Student: The target is an anti-sigma factor antagonist from Nonomuraea, and the site is a patch of helices and neighboring loops. The binder is a nanobody.

Target sequence: MLSPHRSAPEKGERMQEASMEMRTDEVLQVTLRGEIDFTNSTEINKRIKEAVTEYRPAAVRVDLSAVTFIDSTGVGVLVNAMRMANAARSEFRVVGPNRRISDQLRTMGLLAAFGLA

Starting nanobody: QVQLAESGGGLVQAGGSLRLSCAASGRTSSIKAMGWFRQAPGKERDFVAGIGDDGGRIYYADSVKGRFTITRDNYKNTLYLQMDSLKPEDTAVYYCKGELRYGDPSDFEEVWGQGTLVTVSS

The two are predicted to dock like this:
């Protein structure tokens, strides 16, 4: 039998892999978590686009420090975020990739584009 | 310069099977990953199954694991979705998605097919 639940629906489950925060210094912080792959890339792209359109930040920063895995689709999310920021004349950087992800981005020639080199 | 065309949708009774096909044409060597998404009436488009770079990681949504099988035939440039043990909840328009890269790593695109309708009756 179902036990009573007191809590309101958790937003974290709906998008645990991504959160957006407009910082006081006009930076849109995009925090990614866990595995960023084919299963969630379309929703993440949509949320980043909505945030950039709504907040019109001076800079977009994508934090990968809690990301454990990224596939080619996940790299596409980063490229799309960069393109969106560039189109909005917003600065763009990626911060905090672990060593394996950093090596992956280096092999693809993306370190400089993402502000990591 | 890549087009995707889905086929194989139709009406089927619960417990039945269908096989969807997604034929790719154009600059198909640019396609690095492919997958299936679906959109039920009144809902957002949801992930179903995907295959990463040539022979890469295979992904399934939890709701279809064990019932659906994704395969890719690179010689025919065709992606397949074998759907077994179908349920009314699988009723949706099924879309094929391709992810393209053109040599330059920053040159990344998505392409989608027109969709094929699958209706599962009880």
């Amino acid at each position: 039998m179902l036990s009573p639940h007191r809590s309101a629906p958790e937003k974290g489950e709906r998008m645990q892999e991504a959160s957006m925060e407009m910082r006081t210094d006009e930076v849109l912080q995009v925090t990614l978590r866990g595995e960023i792959d084919f299963t969630n890339s379309t929703e993440i792209n949509k949320r980043i686009k909505e945030a950039v359109t709504e907040y019109r930040p001076a800079a977009v920063r994508v934090d990968l420090s809690a990301v454990t895995f990224i596939d080619s689709t996940g790299v596409g999310v980063l490229v799309n975020a960069m393109r969106m920021a560039n189109a909005a004349r917003s600065e763009f950087r990626v911060v905090g990739p672990n060593r394996r992800i950093s090596d992956q981005l280096r092999t693809m020639g993306l370190l400089a584009a993402f502000g990591l080199a | 310069q890549v087009q995707l065309a889905e086929s194989g949708g139709g009406l089927v009774q619960a417990g039945g099977s269908l096989r969807l096909s997604c034929a790719a044409s154009g600059r198909t060597s640019s396609i690095k990953a492919m997958g299936w998404f679906r959109q039920a009436p009144g809902k957002e488009r949801d992930f179903v199954a995907g295959i990463g770079d040539d022979g890469g990681r295979i992904y399934y949504a939890d709701s279809v694991k064990g019932r659906f099988t994704i395969t890719r035939d690179n010689y025919k440039n065709t992606l397949y979705l074998q759907m077994d043990s179908l349920k009314p909840e699988d009723t949706a328009v099924y879309y094929c998605k391709g992810e393209l890269r053109y040599g330059d790593p920053s040159d990344f695109e998505e392409v989608w097919g027109q969709g094929t309708l699958v209706t599962v009756s009880s």

How do the two meet?

Tutor: All the structures and outcomes here are computed predictions, not measurements. Numbering runs sequentially along each chain, with no antibody scheme.

Binder residues A33, F37, F47, Y59, K97 and E99 gather around the target's loop residue F38. In the binder's CDR3 loop, P105 rests on target M108 and L110, F108 lies against target S72 and G76, and D107 forms a salt bridge with target R83. Framework E44 pairs with target K46. This design is the current lead.

Student: What happens with E99->P and R101->S in CDR3?

Tutor: The prediction is essentially unchanged, so the current lead stays. Proline gives up E99's packing on target F38 and T73 and its hydrogen bond to T73, while serine drops R101's faint contacts. The binder shifts, losing the salt bridge to target R83 but bringing its Y102 against target S72 and M108. Gains may offset losses.

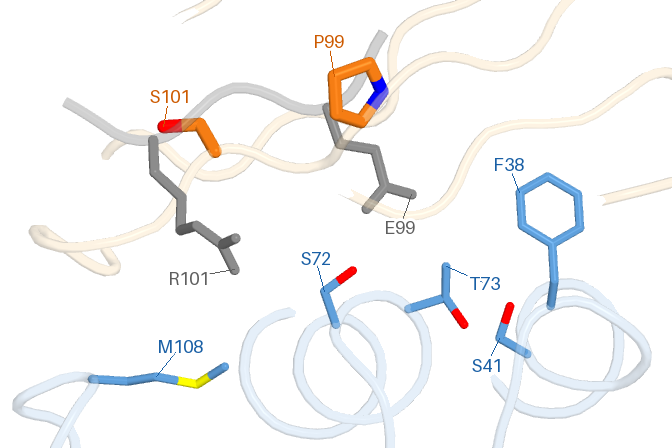
E99->P and R101->S near target F38, S72 and T73, with old side chains gray, new ones orange and target residues blue. Throughout, dashed lines are the polar contacts of just the one model drawn; only those that persist from model to model count as bonds in the text.

Student: And E110->N, further along CDR3?

Tutor: It is predicted to destabilize the complex greatly. E110 only grazes target T42 and N45, yet with asparagine the binder has no reliable placement. The lost charge or reach may matter, but such light contacts don't explain the size of the drop.

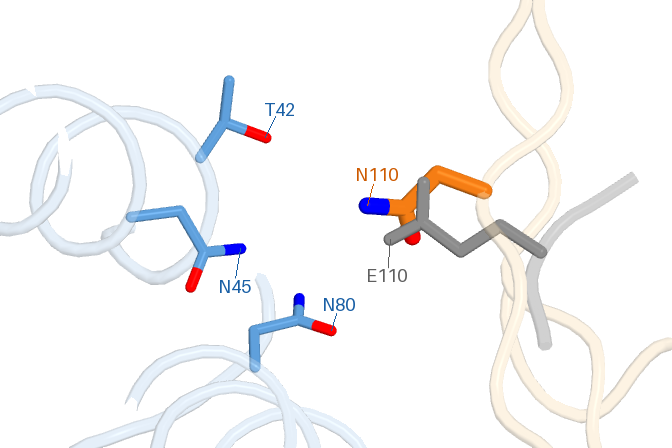
E110->N beside target T42, N45 and N80.

Student: How about S106->Y with E109->Y, both in CDR3?

Tutor: This variant comes out ahead in the prediction and becomes the current lead. Position 106 trades a backbone hydrogen bond to target R83 for packing on target L110. Y109 brushes R83, where glutamate had no steady contact, and binder P105 leaves target M108. Added aromatic surface may help, though neither mutation can be credited alone.

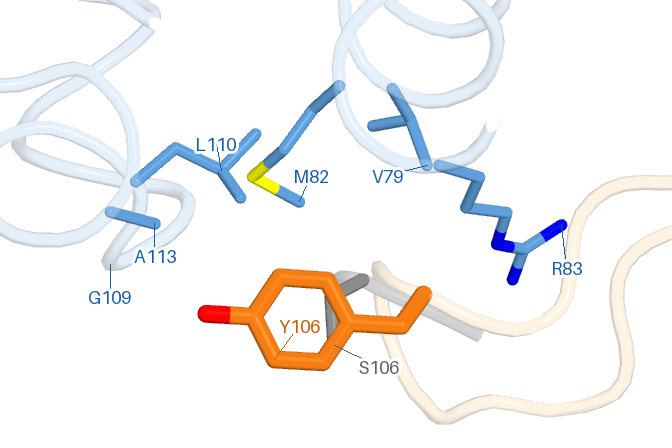
S106->Y among target M82, R83, L110 and A113.

Student: What does G35->F do in CDR1?

Tutor: It is expected to hurt badly. Glycine sits just within reach of target F38, and with phenylalanine no convincing arrangement emerges. The new ring probably takes space that the target's ring needs.

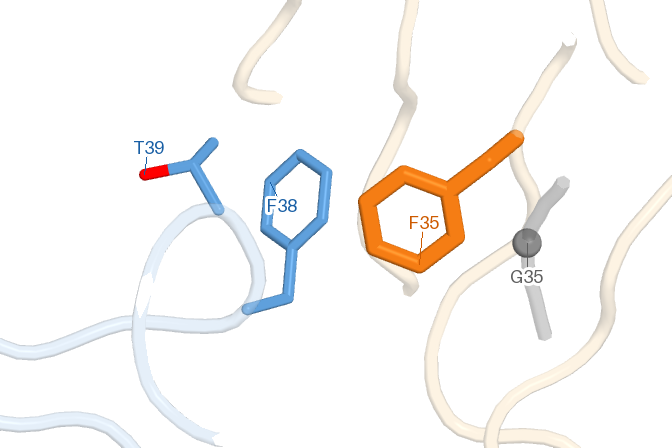
G35->F next to target F38 and T39.

Student: And E99->L in CDR3?

Tutor: That falls far behind in the prediction. Glutamate packs against target T73 and hydrogen-bonds to it, whereas the leucine variant has no dependable pose. Leucine's side chain cannot make that bond, but the earlier proline variant loses it without harm, so the bond is unlikely to be the whole explanation.

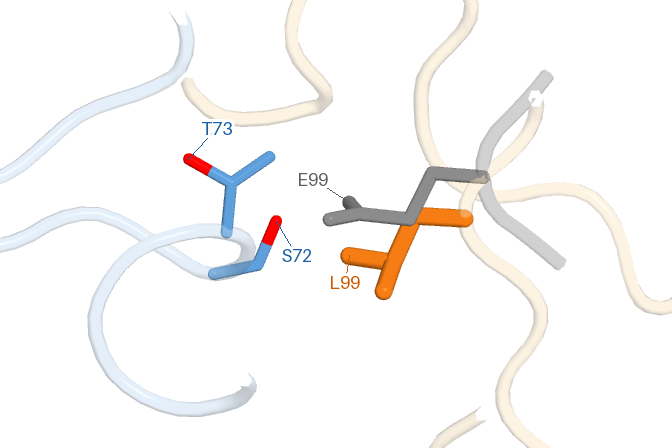
E99->L near target S72 and T73.

Student: What about Y106->S together with F108->Y?

Tutor: The pair is expected to hurt, so it isn't kept. S106 gives up packing on target L110 and regains the backbone bond to target R83. Y108 keeps phenylalanine's contacts with target G76 and R83 and adds V79, while binder R57 reaches target F69. The added contacts don't explain the loss; perhaps the new hydroxyl fits poorly against the helix.

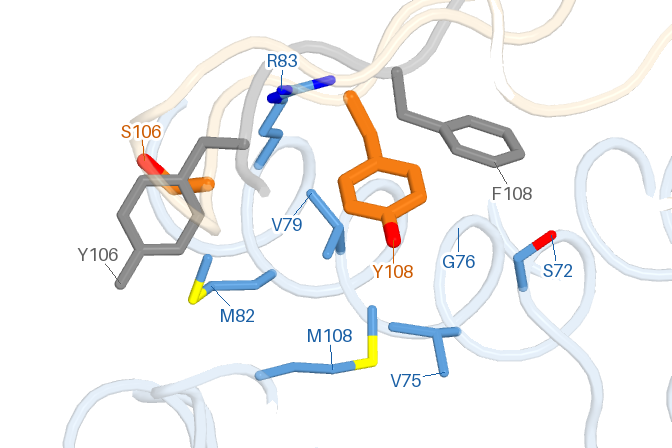
F108->Y and Y106->S with target G76, V79 and R83.

Student: How does E110->K fare?

Tutor: It is predicted to destabilize the complex severely. In the current lead, E110 hydrogen-bonds to target T42 and N45, and with lysine the binder's position becomes uncertain. A long, positive hydrogen-bond donor may be a poor substitute for an acceptor here.

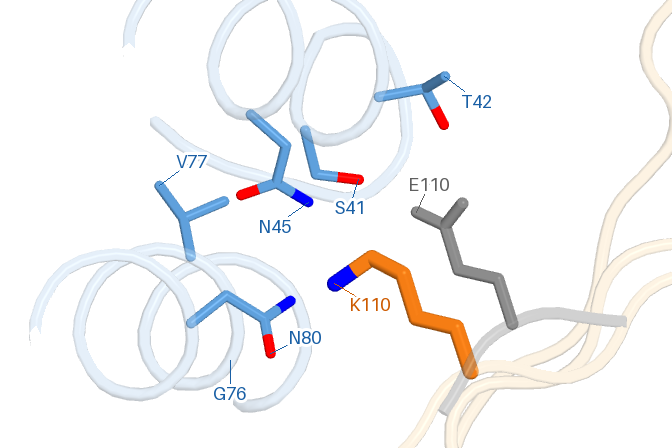
E110->K facing target T42, N45 and N80.

Student: And A33->K in CDR1, with E110->D?

Tutor: Together they are predicted to stabilize the complex, and both enter the current lead. Lysine keeps alanine's packing on target F38, then adds a salt bridge to target D71 and hydrogen bonds to S72 and T73. Its hydrocarbon stem and charged tip plausibly suit a ring beside an acid, though its effect isn't isolated.

The shorter D110 loses glutamate's hydrogen bonds and only skims target N45. Elsewhere, binder P105 meets target L110, and binder R57 loses a salt bridge to target E35.

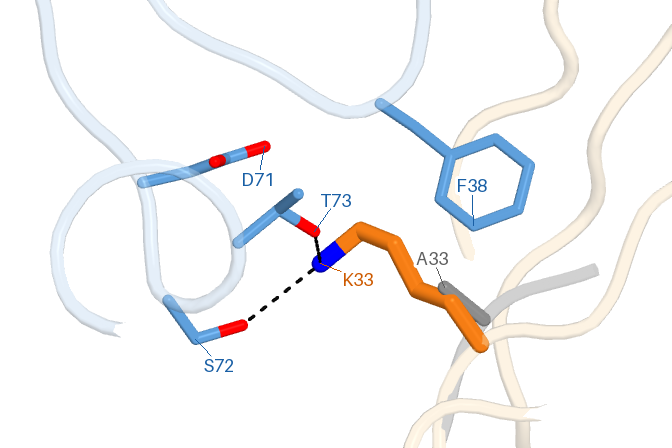
A33->K with target F38, D71, S72 and T73.

Student: What if CDR1 takes K33->Y, M34->Y and G35->Y?

Tutor: The variant comes out far behind, with no trustworthy predicted pose. It removes the lysine that pairs with target D71 and puts rings at two positions that only just reach target F38. Crowding is a reasonable guess, as with G35->F.

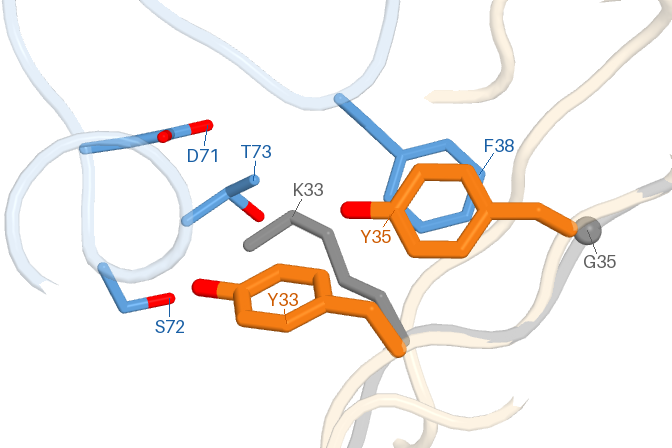
K33->Y and G35->Y laid onto the earlier design's pose, near target F38 and D71.

Student: How about Y59->W in CDR2, with Y106->S?

Tutor: This is expected to help, and it becomes the current lead. Tryptophan keeps tyrosine's packing on target F38 and T39, though not D37. S106 retains the backbone bond to target R83 but sheds packing on M82, L110 and A113, as binder P105 returns to target M108. The broader ring at 59 may cover the target loop better. Since Y106->S also appears in a losing variant, its own effect is unclear.

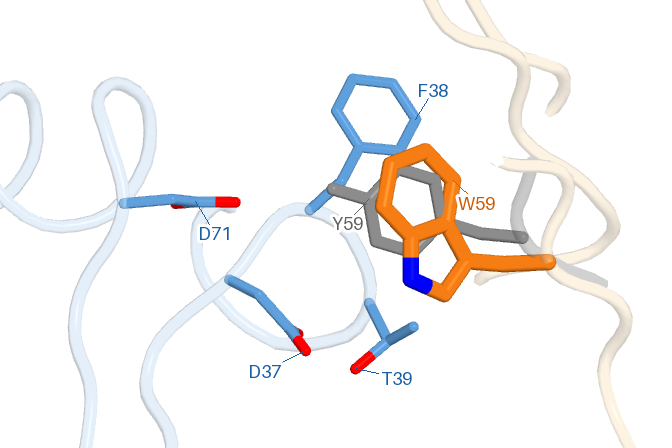
Y59->W against target D37, F38 and T39.

Student: What does R101->I do in CDR3?

Tutor: It comes out ahead in the prediction and is carried forward. Arginine lightly touches target S72, T73 and G76, and isoleucine only S72, so contacts explain little. Removing a flexible, charged side chain may favor the loop's bound shape.

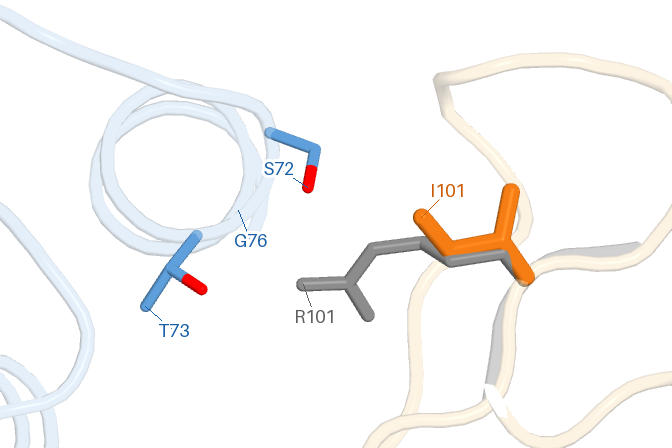
R101->I near target S72, T73 and G76.

Student: And K33->A with W59->Y?

Tutor: Restoring those starting residues is predicted to destabilize the complex sharply, leaving no clear docking arrangement. Both positions press on target F38 in the current lead, and alanine cannot replace lysine's bonds to target D71 and S72. The design seems to have come to depend on one or both.

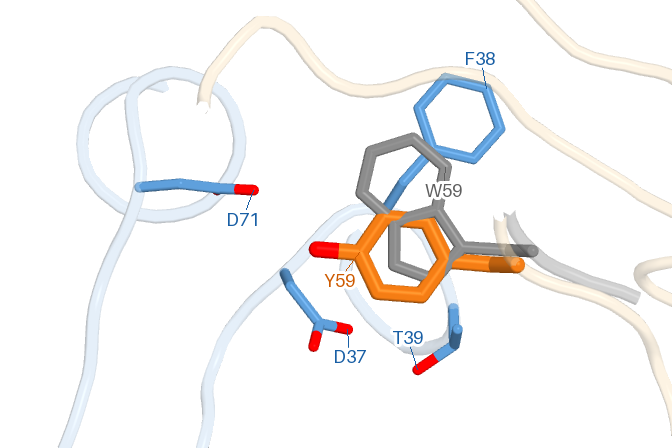
W59->Y beside target D37, F38, T39 and D71.

Student: What about S106->T and F108->I in CDR3?

Tutor: They come out behind in the prediction. Both backbone bonds to target R83 survive, but the packing at 108 moves from target T73 and G76 to V75 and G76. Binder E99 gains hydrogen bonds to target S72 and the T73 backbone while leaving F38. A branched side chain may cover this helix less well than a flat ring, since glycine leaves the backbone exposed.

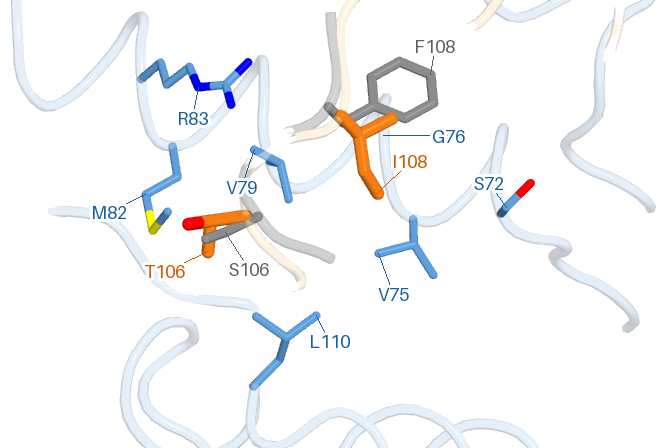
F108->I and S106->T with target V75, G76 and R83.

Student: Suppose I31->L in CDR1 comes with D107->N and D110->N in CDR3?

Tutor: The trio is predicted to stabilize the complex and joins the current lead. Position 31 still has no steady contact, 107 still grazes target R83, and 110 adds a light touch on target N80 to that on N45. These contacts don't account for the gain. Asparagine at 110 is expected to hurt badly in the starting design, so its effect apparently depends on the surrounding sequence.

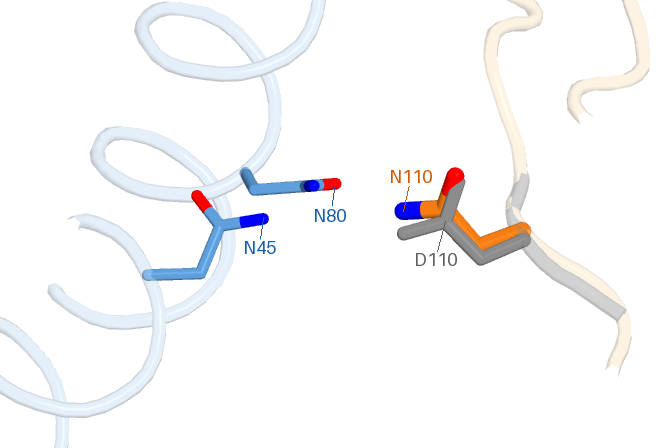
D110->N near target N45 and N80.

Student: How do F108->H and Y109->D fare?

Tutor: They are expected to hurt a great deal. Histidine keeps target G76 and the backbone bond to R83 but loses T73, and binder E99 comes off target F38. In the current lead, Y109 packs against target R83 and hydrogen-bonds to it. Aspartate makes no lasting contact, so an opposite charge doesn't guarantee a salt bridge.

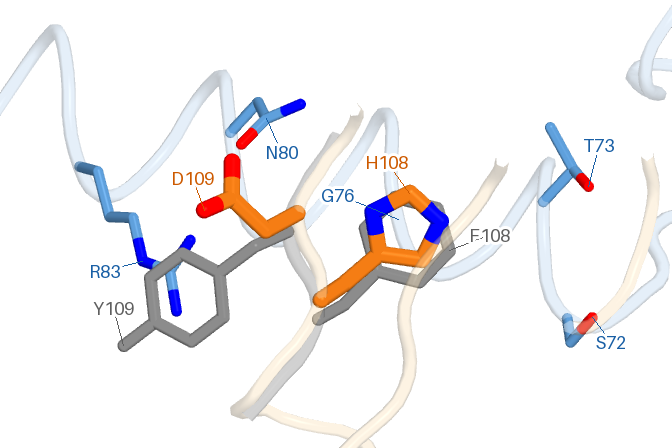
F108->H and Y109->D with target T73, G76 and R83.

Student: And N107->I with Y109->K?

Tutor: The prediction puts this variant far behind, without a well-defined pose. N107 only brushes target R83, whereas Y109 lies against it and bonds to it. Lysine removes that ring and may repel the arginine, though isoleucine could contribute too.

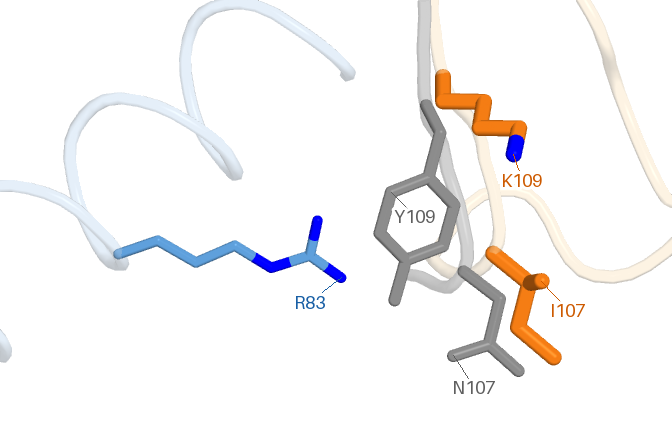
Y109->K and N107->I around target R83.

Student: What about F108->L and Y109->F?

Tutor: These are predicted to destabilize the complex strongly. Leucine makes only glancing contacts, losing the packing on target T73 and G76 and the backbone bond to R83. F109 no longer holds R83 either, although binder P105 gains target S72 and V75. Hydrophobicity alone seems insufficient; the ring at 108, the hydroxyl at 109 or both may be needed.

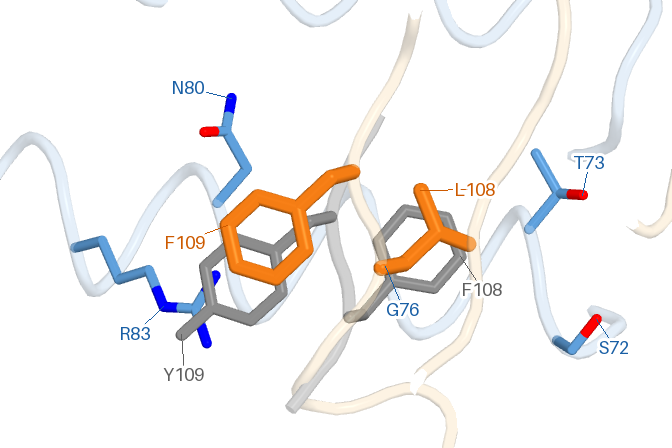
F108->L and Y109->F beside target S72, T73, G76 and R83.

Student: And F108->Y with Y109->E?

Tutor: That pair comes out far behind in the prediction. Y108 keeps target G76 and the backbone bond to R83 but swaps T73 for N80. Glutamate at 109 loses tyrosine's packing and hydrogen bond with target R83. Either mutation could be responsible.

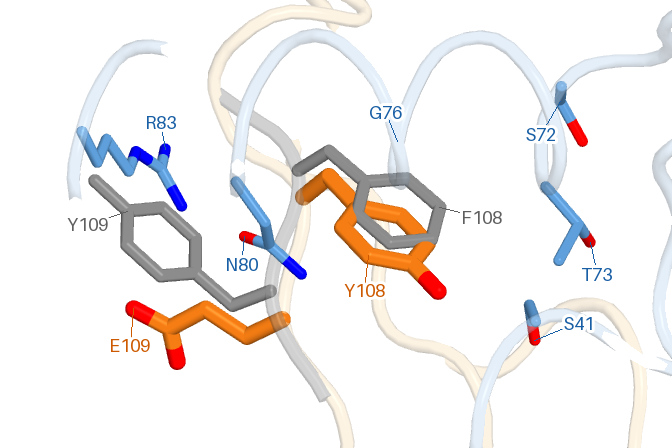
F108->Y and Y109->E with target T73, G76, N80 and R83.

Student: Which design is best overall?

Tutor: The current lead, which comes out far ahead of the start in the prediction and has a confidently modelled interface. It carries I31->L, A33->K, Y59->W, R101->I, D107->N, E109->Y and E110->N.

Final nanobody: QVQLAESGGGLVQAGGSLRLSCAASGRTSSLKKMGWFRQAPGKERDFVAGIGDDGGRIWYADSVKGRFTITRDNYKNTLYLQMDSLKPEDTAVYYCKGELIYGDPSNFYNVWGQGTLVTVSS

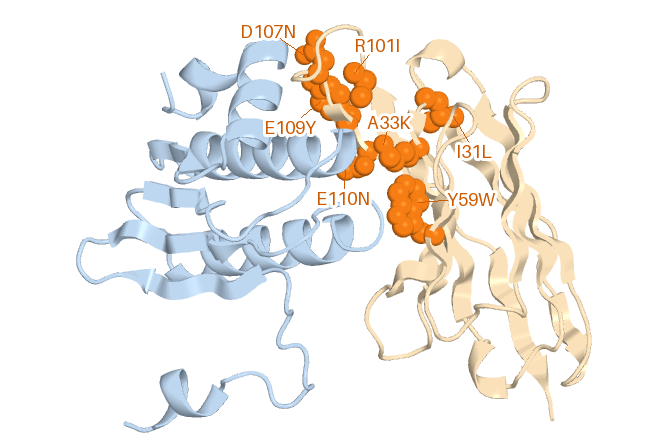
The whole final complex, with the target pale blue, the binder pale orange and side chains that differ from the start as orange spheres.

Student: So what does this target want from a binder?

Tutor: The predictions favor enclosing target F38 with aromatic binder residues F37, F47 and W59 and the long side chains of K33, K97 and E99. Those three also use their polar tips: K33 reaches target D71 and S72, K97 target S41 and T42, and E99 target T73.

Along CDR3, they favor phenylalanine at 108 over target T73 and G76, tyrosine at 109 against target R83, and backbone bonds from 106 and 108 to that arginine. Isoleucine is preferred to arginine at 101. Many of the other preferences come from combined mutations, so they are less certain individually.

The predictions argue against bulk at binder position 35, leucine at 99, lysine at 110, and replacing the F108 and Y109 pair, even with similar side chains.